# Tuning a minibinder against a 2Fe-2S ferredoxin

A tyrosine at the very end of the target's chain marks this binding site, which also takes in a cysteine-rich loop, a short helix with two methionines and several glutamates. The target is a 2Fe-2S ferredoxin-type domain-containing protein from Gammaproteobacteria. All structures and binding effects here are computed predictions, and none has been measured.

Target: MITITFIDHGNHATDVEAEVGTSLMQAAANNAIDGIVAECGGCCSCATCRCYLDEEWVSKVAPAEGMEKAMLECEEDERPHARLSCQVTLTENMNGMTVYLPENQY

Starting 88-residue binder: GPNLELSPEAREVVKEMLRILRRGLSEAVVEEVVERVIRERKKYSREERLLFLFILNDILVVFRKQGKDVRRIEELRRELERIIESGQ

Structure prediction before any mutation:
């Protein structure tokens, strides 16, 4: 189990416990975090699961590749460190990671 | 295959589909985009068509939660699936 801190658009922090080997999206959905749609099903195209990694944590996460990278490049939002949360598999070295959520995914 | 790089044509389709989600556009806009993709499917690789299908599935999730009538979009989704599976 590791702890992830989600920061919503209003700058309110929520700490969640998550199991290593699950996705960042699943951690958010299991804890009713607003702004990530639980029903996206973990597809790599998850247009409703966008998040932003805190700058200090970017190097702890494998970079986006393939379909995720293509999706991220097509967004008009140029905010740095964007990821699709369904594509981030949690590892032990992510314990304490801060993740920012957009105001509205749709 | 190699890392996915979208053709310019496919990139524009993905941008159009994402705008539907971000700007709350109508069912008719979705239908028109998907109908065009099906008509012009030979412009796109299999990987590109799969990406369109995945984004369409996300649009359907959102539209159902909004109570929109998705019956025609569901038909188009199934047609796109058949095209992808058949390699047509």
């Amino acid at each position: 189990m590791i702890t992830i801190t989600f920061i919503d658009h209003g700058n309110h922090a929520t700490d969640v416990e998550a199991e290593v080997g699950t996705s960042l999206m699943q951690a958010a959905a299991n804890n009713a975090i607003d702004g990530i749609v639980a029903e996206c099903g973990g597809c790599c195209s998850c247009a409703t699961c966008r998040c932003y990694l805190d700058e200090e944590w970017v190097s702890k996460v494998a970079p986006a590749e393939g379909m995720e990278k293509a999706m991220l490049e097509c967004e008009e939002d140029e905010r740095p460190h964007a990821r699709l949360s369904c594509q981030v598999t949690l590892t032990e070295n992510m314990n304490g990671m801060t993740v920012y959520l957009p105001e509205n995914q749709y | 295959g190699p890392n996915l790089e979208l053709s310019p044509e496919a990139r524009e389709v993905v941008k159009e589909m994402l705008r539907i989600l971000r700007r709350g556009l109508s069912e008719a806009v979705v239908e028109e985009v998907v109908e065009r993709v099906i008509r012009e499917r030979k412009k796109y690789s299999r990987e590109e068509r799969l990406l369109f299908l995945f984004i369409l599935n996300d649009i359907l999730v959102v539209f159902r939660k909004q109570g929109k009538d998705v019956r025609r979009i569901e038909e188009l989704r199934r047609e796109l699936e058949r095209i992808i599976e058949s390699g047509q």

The binder docks through its first and third helices and its N-terminal loop. Every mutation is in the binder, and each mutant is compared with the parent sequence, meaning the best design so far.

## Mutant 1: R11M, R22Q, R23N

In the first helix, Arg11 forms a salt bridge with target Glu73, and Arg23 grazes Glu76. Arg22, though near target Arg50, pairs with Glu75 and hydrogen-bonds to the backbones of Ala47 and Gln105.

The mutant ranks much lower. Gln22 holds only a hydrogen bond to target Glu75, Met11 brushes Cys74, and Asn23 has no steady partner. Binder Leu18 also loses Glu75. Dismantling Arg22's network is a plausible cause, but three positive charges leave this acidic patch together.

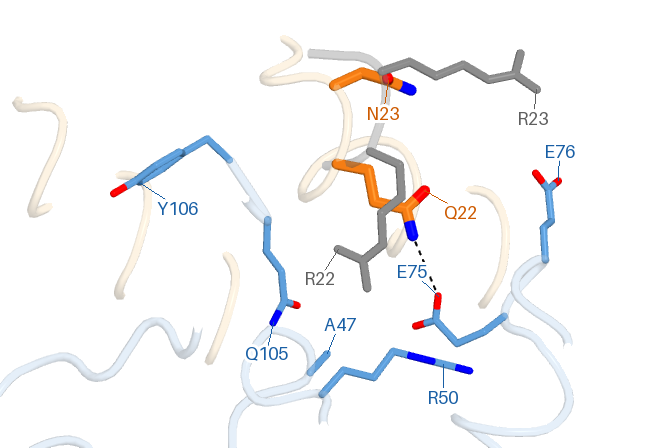
R22Q and R23N, with old side chains in gray, new ones in orange, and target Ala47, Arg50, Glu75, Glu76, Gln105 and Tyr106 in blue. Throughout, dashed lines are the polar contacts of just the one model drawn; some don't hold up in repeat predictions, and the text doesn't count them.

## Mutant 2: V14I, L21E

Also in the first helix, Val14 rests on target Cys74, while Leu21 lightly touches Ala47 and Tyr106.

The pair is predicted to weaken binding. Ile14 keeps its contact, and Glu21 meets target Ala47 and hydrogen-bonds to Ser45, but binder Arg22 loses both backbone hydrogen bonds. The new carboxylate may disturb its neighbor enough to outweigh the added contacts.

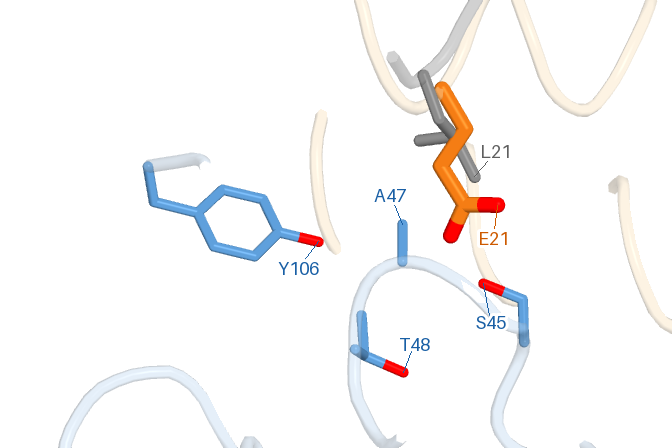
L21E with target Ser45, Ala47, Thr48 and Tyr106.

## Mutant 3: K15W, R23N, L51Y

Lys15 in the first helix lies against target Cys74, and Arg23 skims Glu76. Leu51 in the third helix covers target Met67 and Met71.

Predicted binding weakens sharply, and no reliable docking emerges. Two large aromatics might crowd the target's helix, but there are no contacts to check that against.

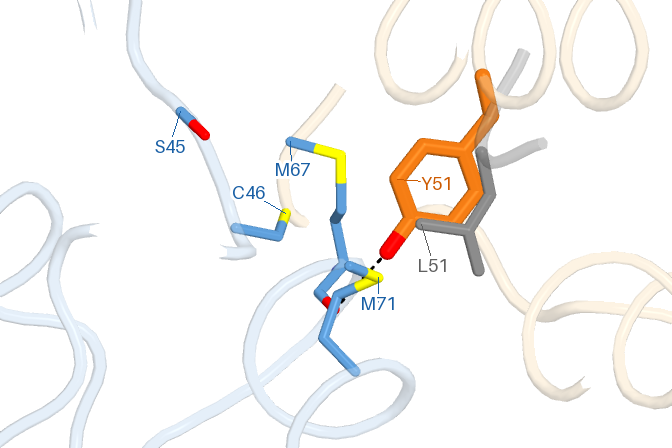
L51Y with target Ser45, Cys46, Met67 and Met71.

## Mutant 4: L4N, V14S, V62W

Leu4 in the N-terminal loop touches target Gly66 and Met67. Val14 meets target Cys74, and Val62 in the third helix meets Tyr106.

This combination ranks lower. Ser14 and Trp62 retain those partners, whereas Asn4 only grazes target Gly66. Lost hydrophobic cover on Met67 is a reasonable suspect, although the other mutations may contribute.

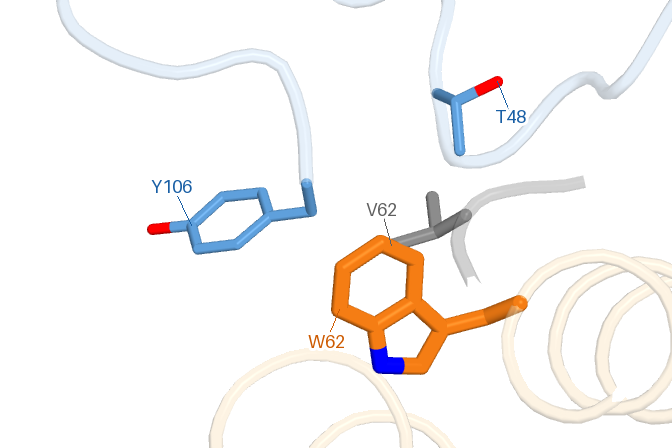
V62W with target Thr48 and Tyr106.

## Mutant 5: V14W, K65H

Val14 sits against target Cys74, and Lys65 in the third helix forms a salt bridge with target Glu39.

The mutant ranks far below the parent sequence, with no trustworthy bound arrangement. Tryptophan may be too bulky here, and mostly neutral histidine is a poor substitute in a salt bridge, but neither is tested alone.

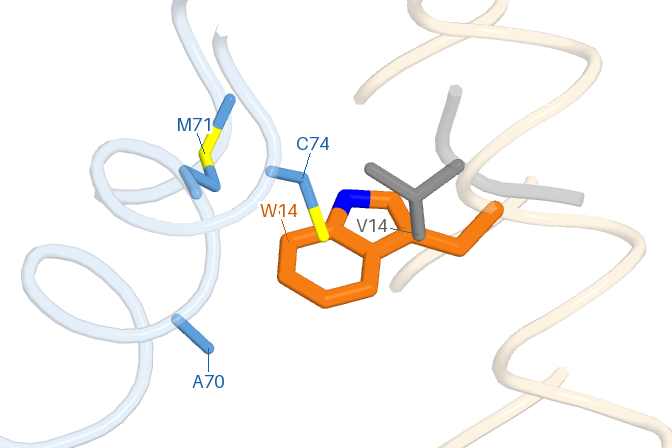
V14W with target Ala70, Met71 and Cys74.

## Mutant 6: G1S, V14G

Gly1, at the binder's tip, has no lasting target contact, while Val14 touches target Cys74.

These mutations are predicted to strengthen binding, and both enter the parent sequence. Ser1 just reaches target Gly66, Gly14 scarcely meets Cys74, and binder Leu21 now settles against Tyr106. Removing the valine may let the helix sit differently, despite glycine's usual cost to helix stability, though Ser1's share is unknown.

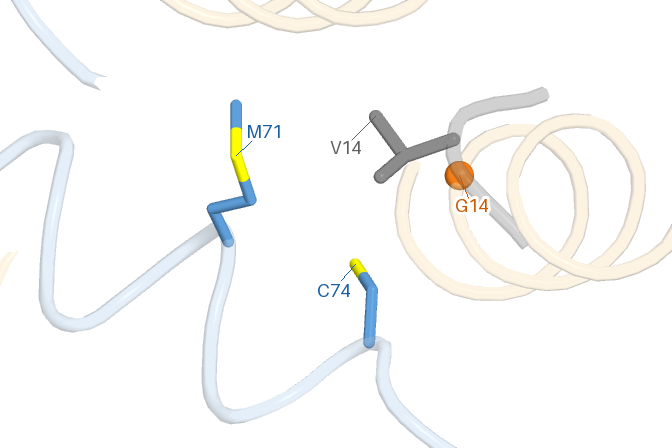
V14G with target Met71 and Cys74.

## Mutant 7: L51N, V61L

Leu51 spans target Met67 and Met71. Farther along the third helix, Val61 now only brushes target Glu39.

The result ranks lower. Asn51 keeps Met67 but loses Met71, and Leu61 has no steady contact. A polar amide probably suits the greasy methionine patch less well than leucine, though V61L may also cost something.

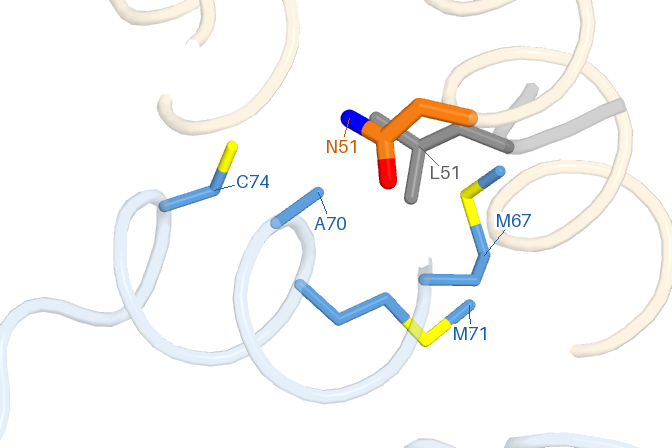
L51N with target Met67, Ala70, Met71 and Cys74.

## Mutant 8: L21A

Leu21 leans on target Tyr106 in the parent sequence.

Shortening it is predicted to weaken binding. Ala21 hardly reaches the ring, and a new contact between binder Leu51 and target Ala70 does not compensate. This single mutation suggests that position 21 needs enough nonpolar length to reach the target.

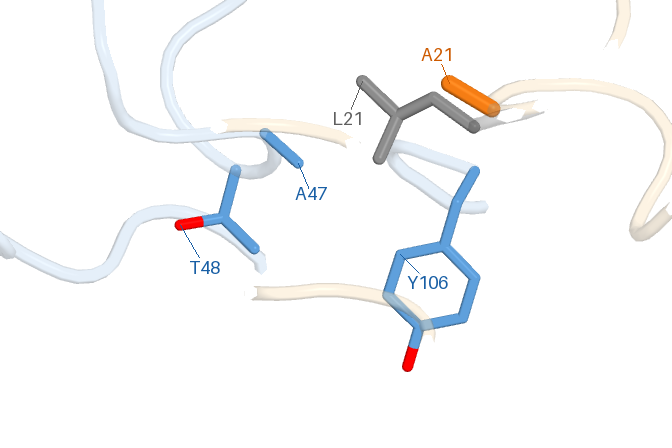
L21A with target Ala47, Thr48 and Tyr106.

## Mutant 9: L6Q, Q66S

Leu6 in the N-terminal loop rests on target Ala70. Gln66 in the third helix skims target Tyr106.

This mutant ranks much lower and cannot be placed confidently on the target. Leu6 may be a hydrophobic anchor for the loop, but its effect cannot be separated from that of Q66S.

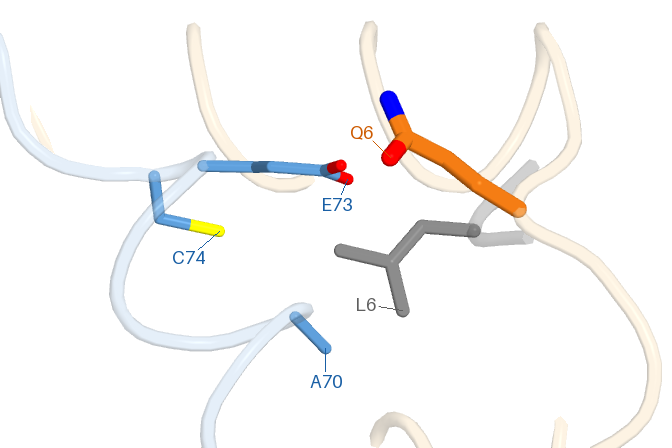
L6Q, with the mutant laid onto the parent sequence's pose, beside target Ala70, Glu73 and Cys74.

## Mutant 10: F54N

Phe54 in the third helix lies against target Cys44 and Met67.

Asparagine ranks higher and is carried forward. Asn54 only grazes target Ser45 and Met67, while binder Leu51 gains Ala70. The contacts do not readily explain the improvement; perhaps the ring hinders the fit of its neighbors.

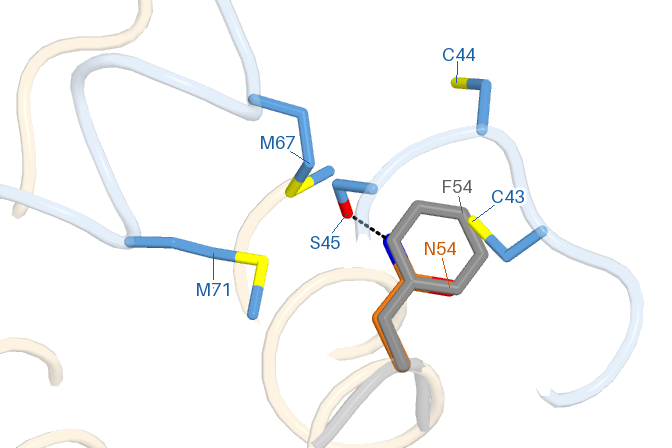
F54N with target Cys43, Cys44, Ser45, Met67 and Met71.

## Mutant 11: R11K

Arg11 still forms its salt bridge with target Glu73.

Predicted binding is essentially unchanged, so the parent sequence stays. Lys11 makes only glancing contact with target Glu73 and Cys74. The bridge therefore seems to contribute little, as is common when water competes for charged groups.

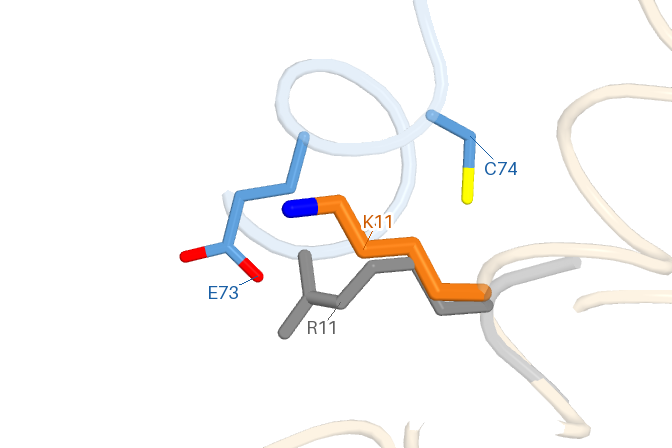
R11K with target Glu73 and Cys74.

## Mutant 12: R11L, D58S, Q66L

Arg11 pairs with target Glu73, and Gln66 brushes Tyr106. Asp58 in the third helix touches target Ala47 and hydrogen-bonds to its backbone.

The trio is predicted to strengthen binding, and all three join the parent sequence. Leu11 lies against target Glu73 and Cys74, Leu66 meets Tyr106, and Ser58 preserves both Ala47 interactions. Binder Asn54 also gains Met71. Extra nonpolar contact and one less negative charge facing an acidic target could both help, but no single mutation can take the credit.

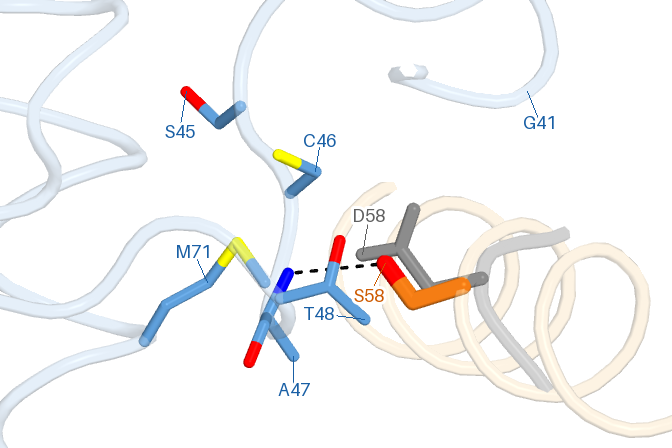
D58S with target Gly41, Ser45, Cys46, Ala47, Thr48 and Met71.

## Mutant 13: K15L

Lys15 contacts target Cys74 without forming a salt bridge.

Leucine ranks far lower, leaving no dependable model of the complex. That one contact does not explain so large an effect. Lysine's charge may matter near the target's Glu73, Glu75 and Glu76, which would also fit mutant 3 and its K15W.

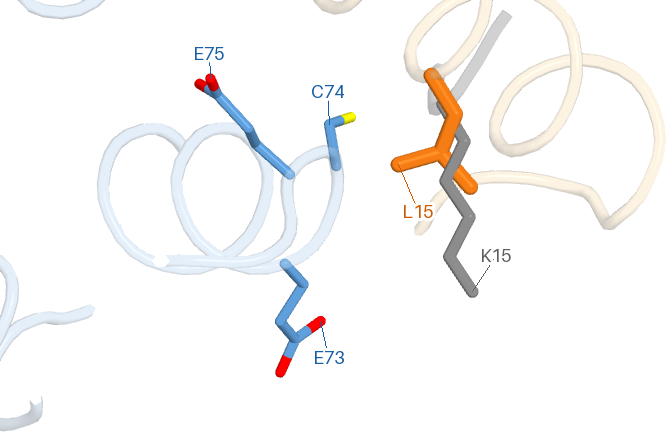
K15L with target Glu73, Cys74 and Glu75.

## Mutant 14: V33I, N57M, V61T

Val33 in the second helix has no steady target partner. In the third, Asn57 touches target Cys43, and Val61 touches Glu39.

The mutant ranks about level and is not kept. Ile33 stays out of contact, Thr61 retains Glu39, Met57 loses Cys43, and binder Leu4 leaves target Gly66. These positions appear tolerant, unless opposing effects cancel.

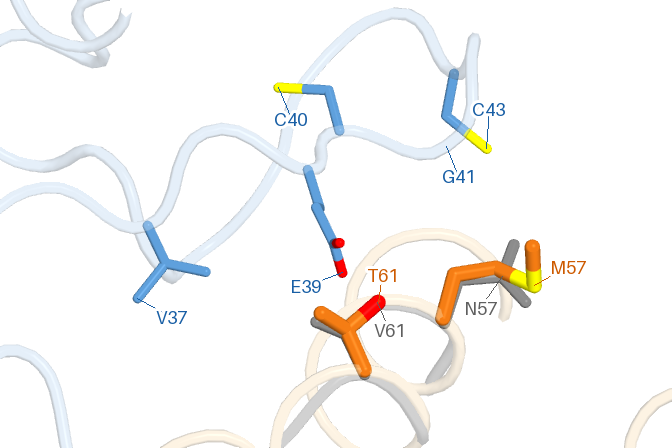
V61T and N57M with target Val37, Glu39, Cys40, Gly41 and Cys43.

## Mutant 15: G24N, E47D

Gly24, in the loop after the first helix, makes no regular target contact. Glu47 in the third helix skims target Met67.

Predicted binding hardly moves, and the parent sequence stands. Asn24 still lacks a partner and Asp47 still only skims Met67, so both are probably too peripheral to matter much.

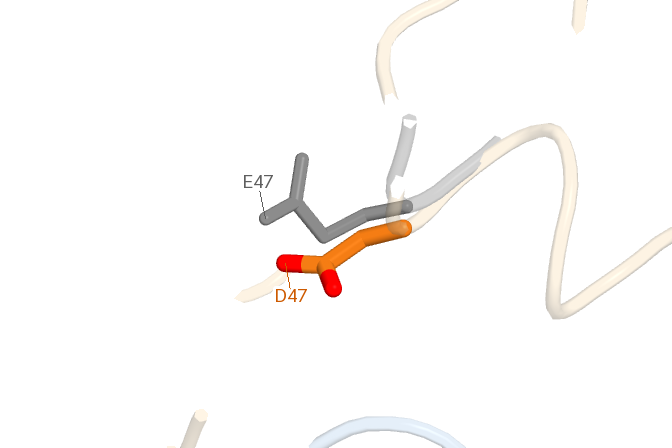
E47D, with no target residue close enough to be drawn.

## Mutant 16: L51M, S58F

Leu51 covers target Met67, Ala70 and Met71, while Ser58 hydrogen-bonds to the backbone of target Ala47.

Together the mutations rank lower. Met51 trades target Met71 for Cys74. Phe58 touches target Ala47, Thr48 and Tyr106 but lacks the hydrogen bond. Binder Arg22 gives up Ala47 and Glu75 and pairs with Glu76 instead. The ring may displace this arginine, although L51M clouds the comparison.

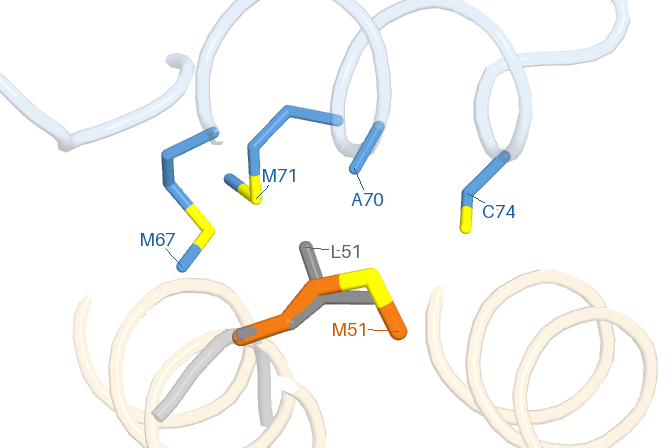
L51M with target Met67, Ala70, Met71 and Cys74.

## Mutant 17: S58Y

Ser58, which touches target Ala47 and bonds to its backbone, now changes alone.

Tyrosine is predicted to weaken binding. It contacts target Cys46 and Ala47 and hydrogen-bonds to the backbone of Gln105. However, neither it nor binder Arg22 hydrogen-bonds to Ala47, and binder Lys65 loses its bridge to Glu39. As with phenylalanine, bulk here seems to add contacts at the expense of more useful polar ones.

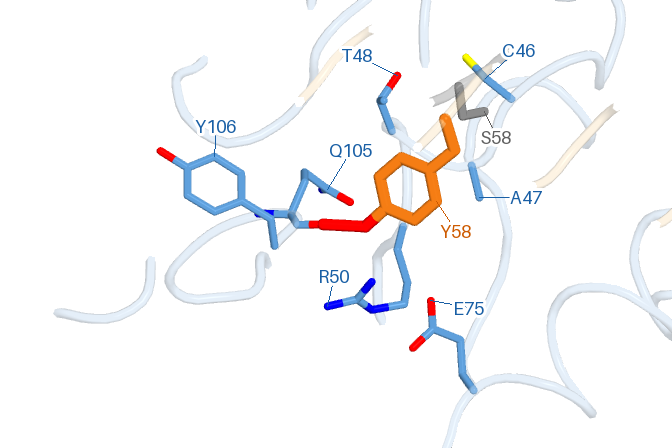
S58Y with target Cys46, Ala47, Thr48, Arg50, Glu75, Gln105 and Tyr106.

## The resulting design

The best design is mutant 12, carrying G1S, R11L, V14G, F54N, D58S and Q66L. It ranks far higher than the start, and its interface is predicted with confidence.

Final sequence: SPNLELSPEALEVGKEMLRILRRGLSEAVVEEVVERVIRERKKYSREERLLFLNILNSILVVFRKLGKDVRRIEELRRELERIIESGQ

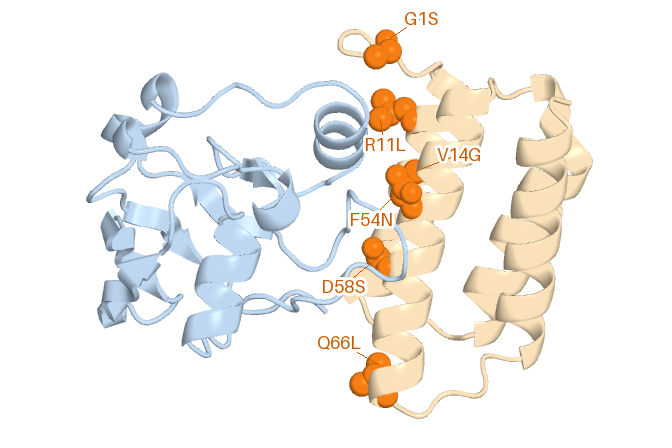
The whole final complex, with the target in pale blue, the binder in pale orange and side chains that differ from the start as orange spheres.

## What this target wants from a binder

The predictions favor positive charge toward the target's glutamates. Binder Arg22 ties together target Glu75 and the backbones of Ala47 and Gln105, Arg19 and Arg23 pair with Glu76, and Lys65 pairs with Glu39. Lys15 has the clearest individual support, despite forming no salt bridge, whereas position 11 can do without its charge.

They also favor medium-sized aliphatic side chains. Binder leucines 4, 6 and 51 cover the target's Met67, Ala70 and Met71 patch, and leucines 11 and 18 meet Cys74. Binder Leu21, Val62 and Leu66 cover target Ala47 and Tyr106. Smaller residues are preferred elsewhere: asparagine at 54, a hydrogen-bonding serine at 58 and, on the evidence of a paired mutation, glycine at 14.

The changes to avoid are aromatics at 58, replacing Lys15 with a hydrophobe and trimming Leu21. With less certainty, since they come from combined mutations, the predictions also disfavor tryptophan at 14, polar replacements at 4, 6 and 51, and changes that pull Arg22 off the target's backbone.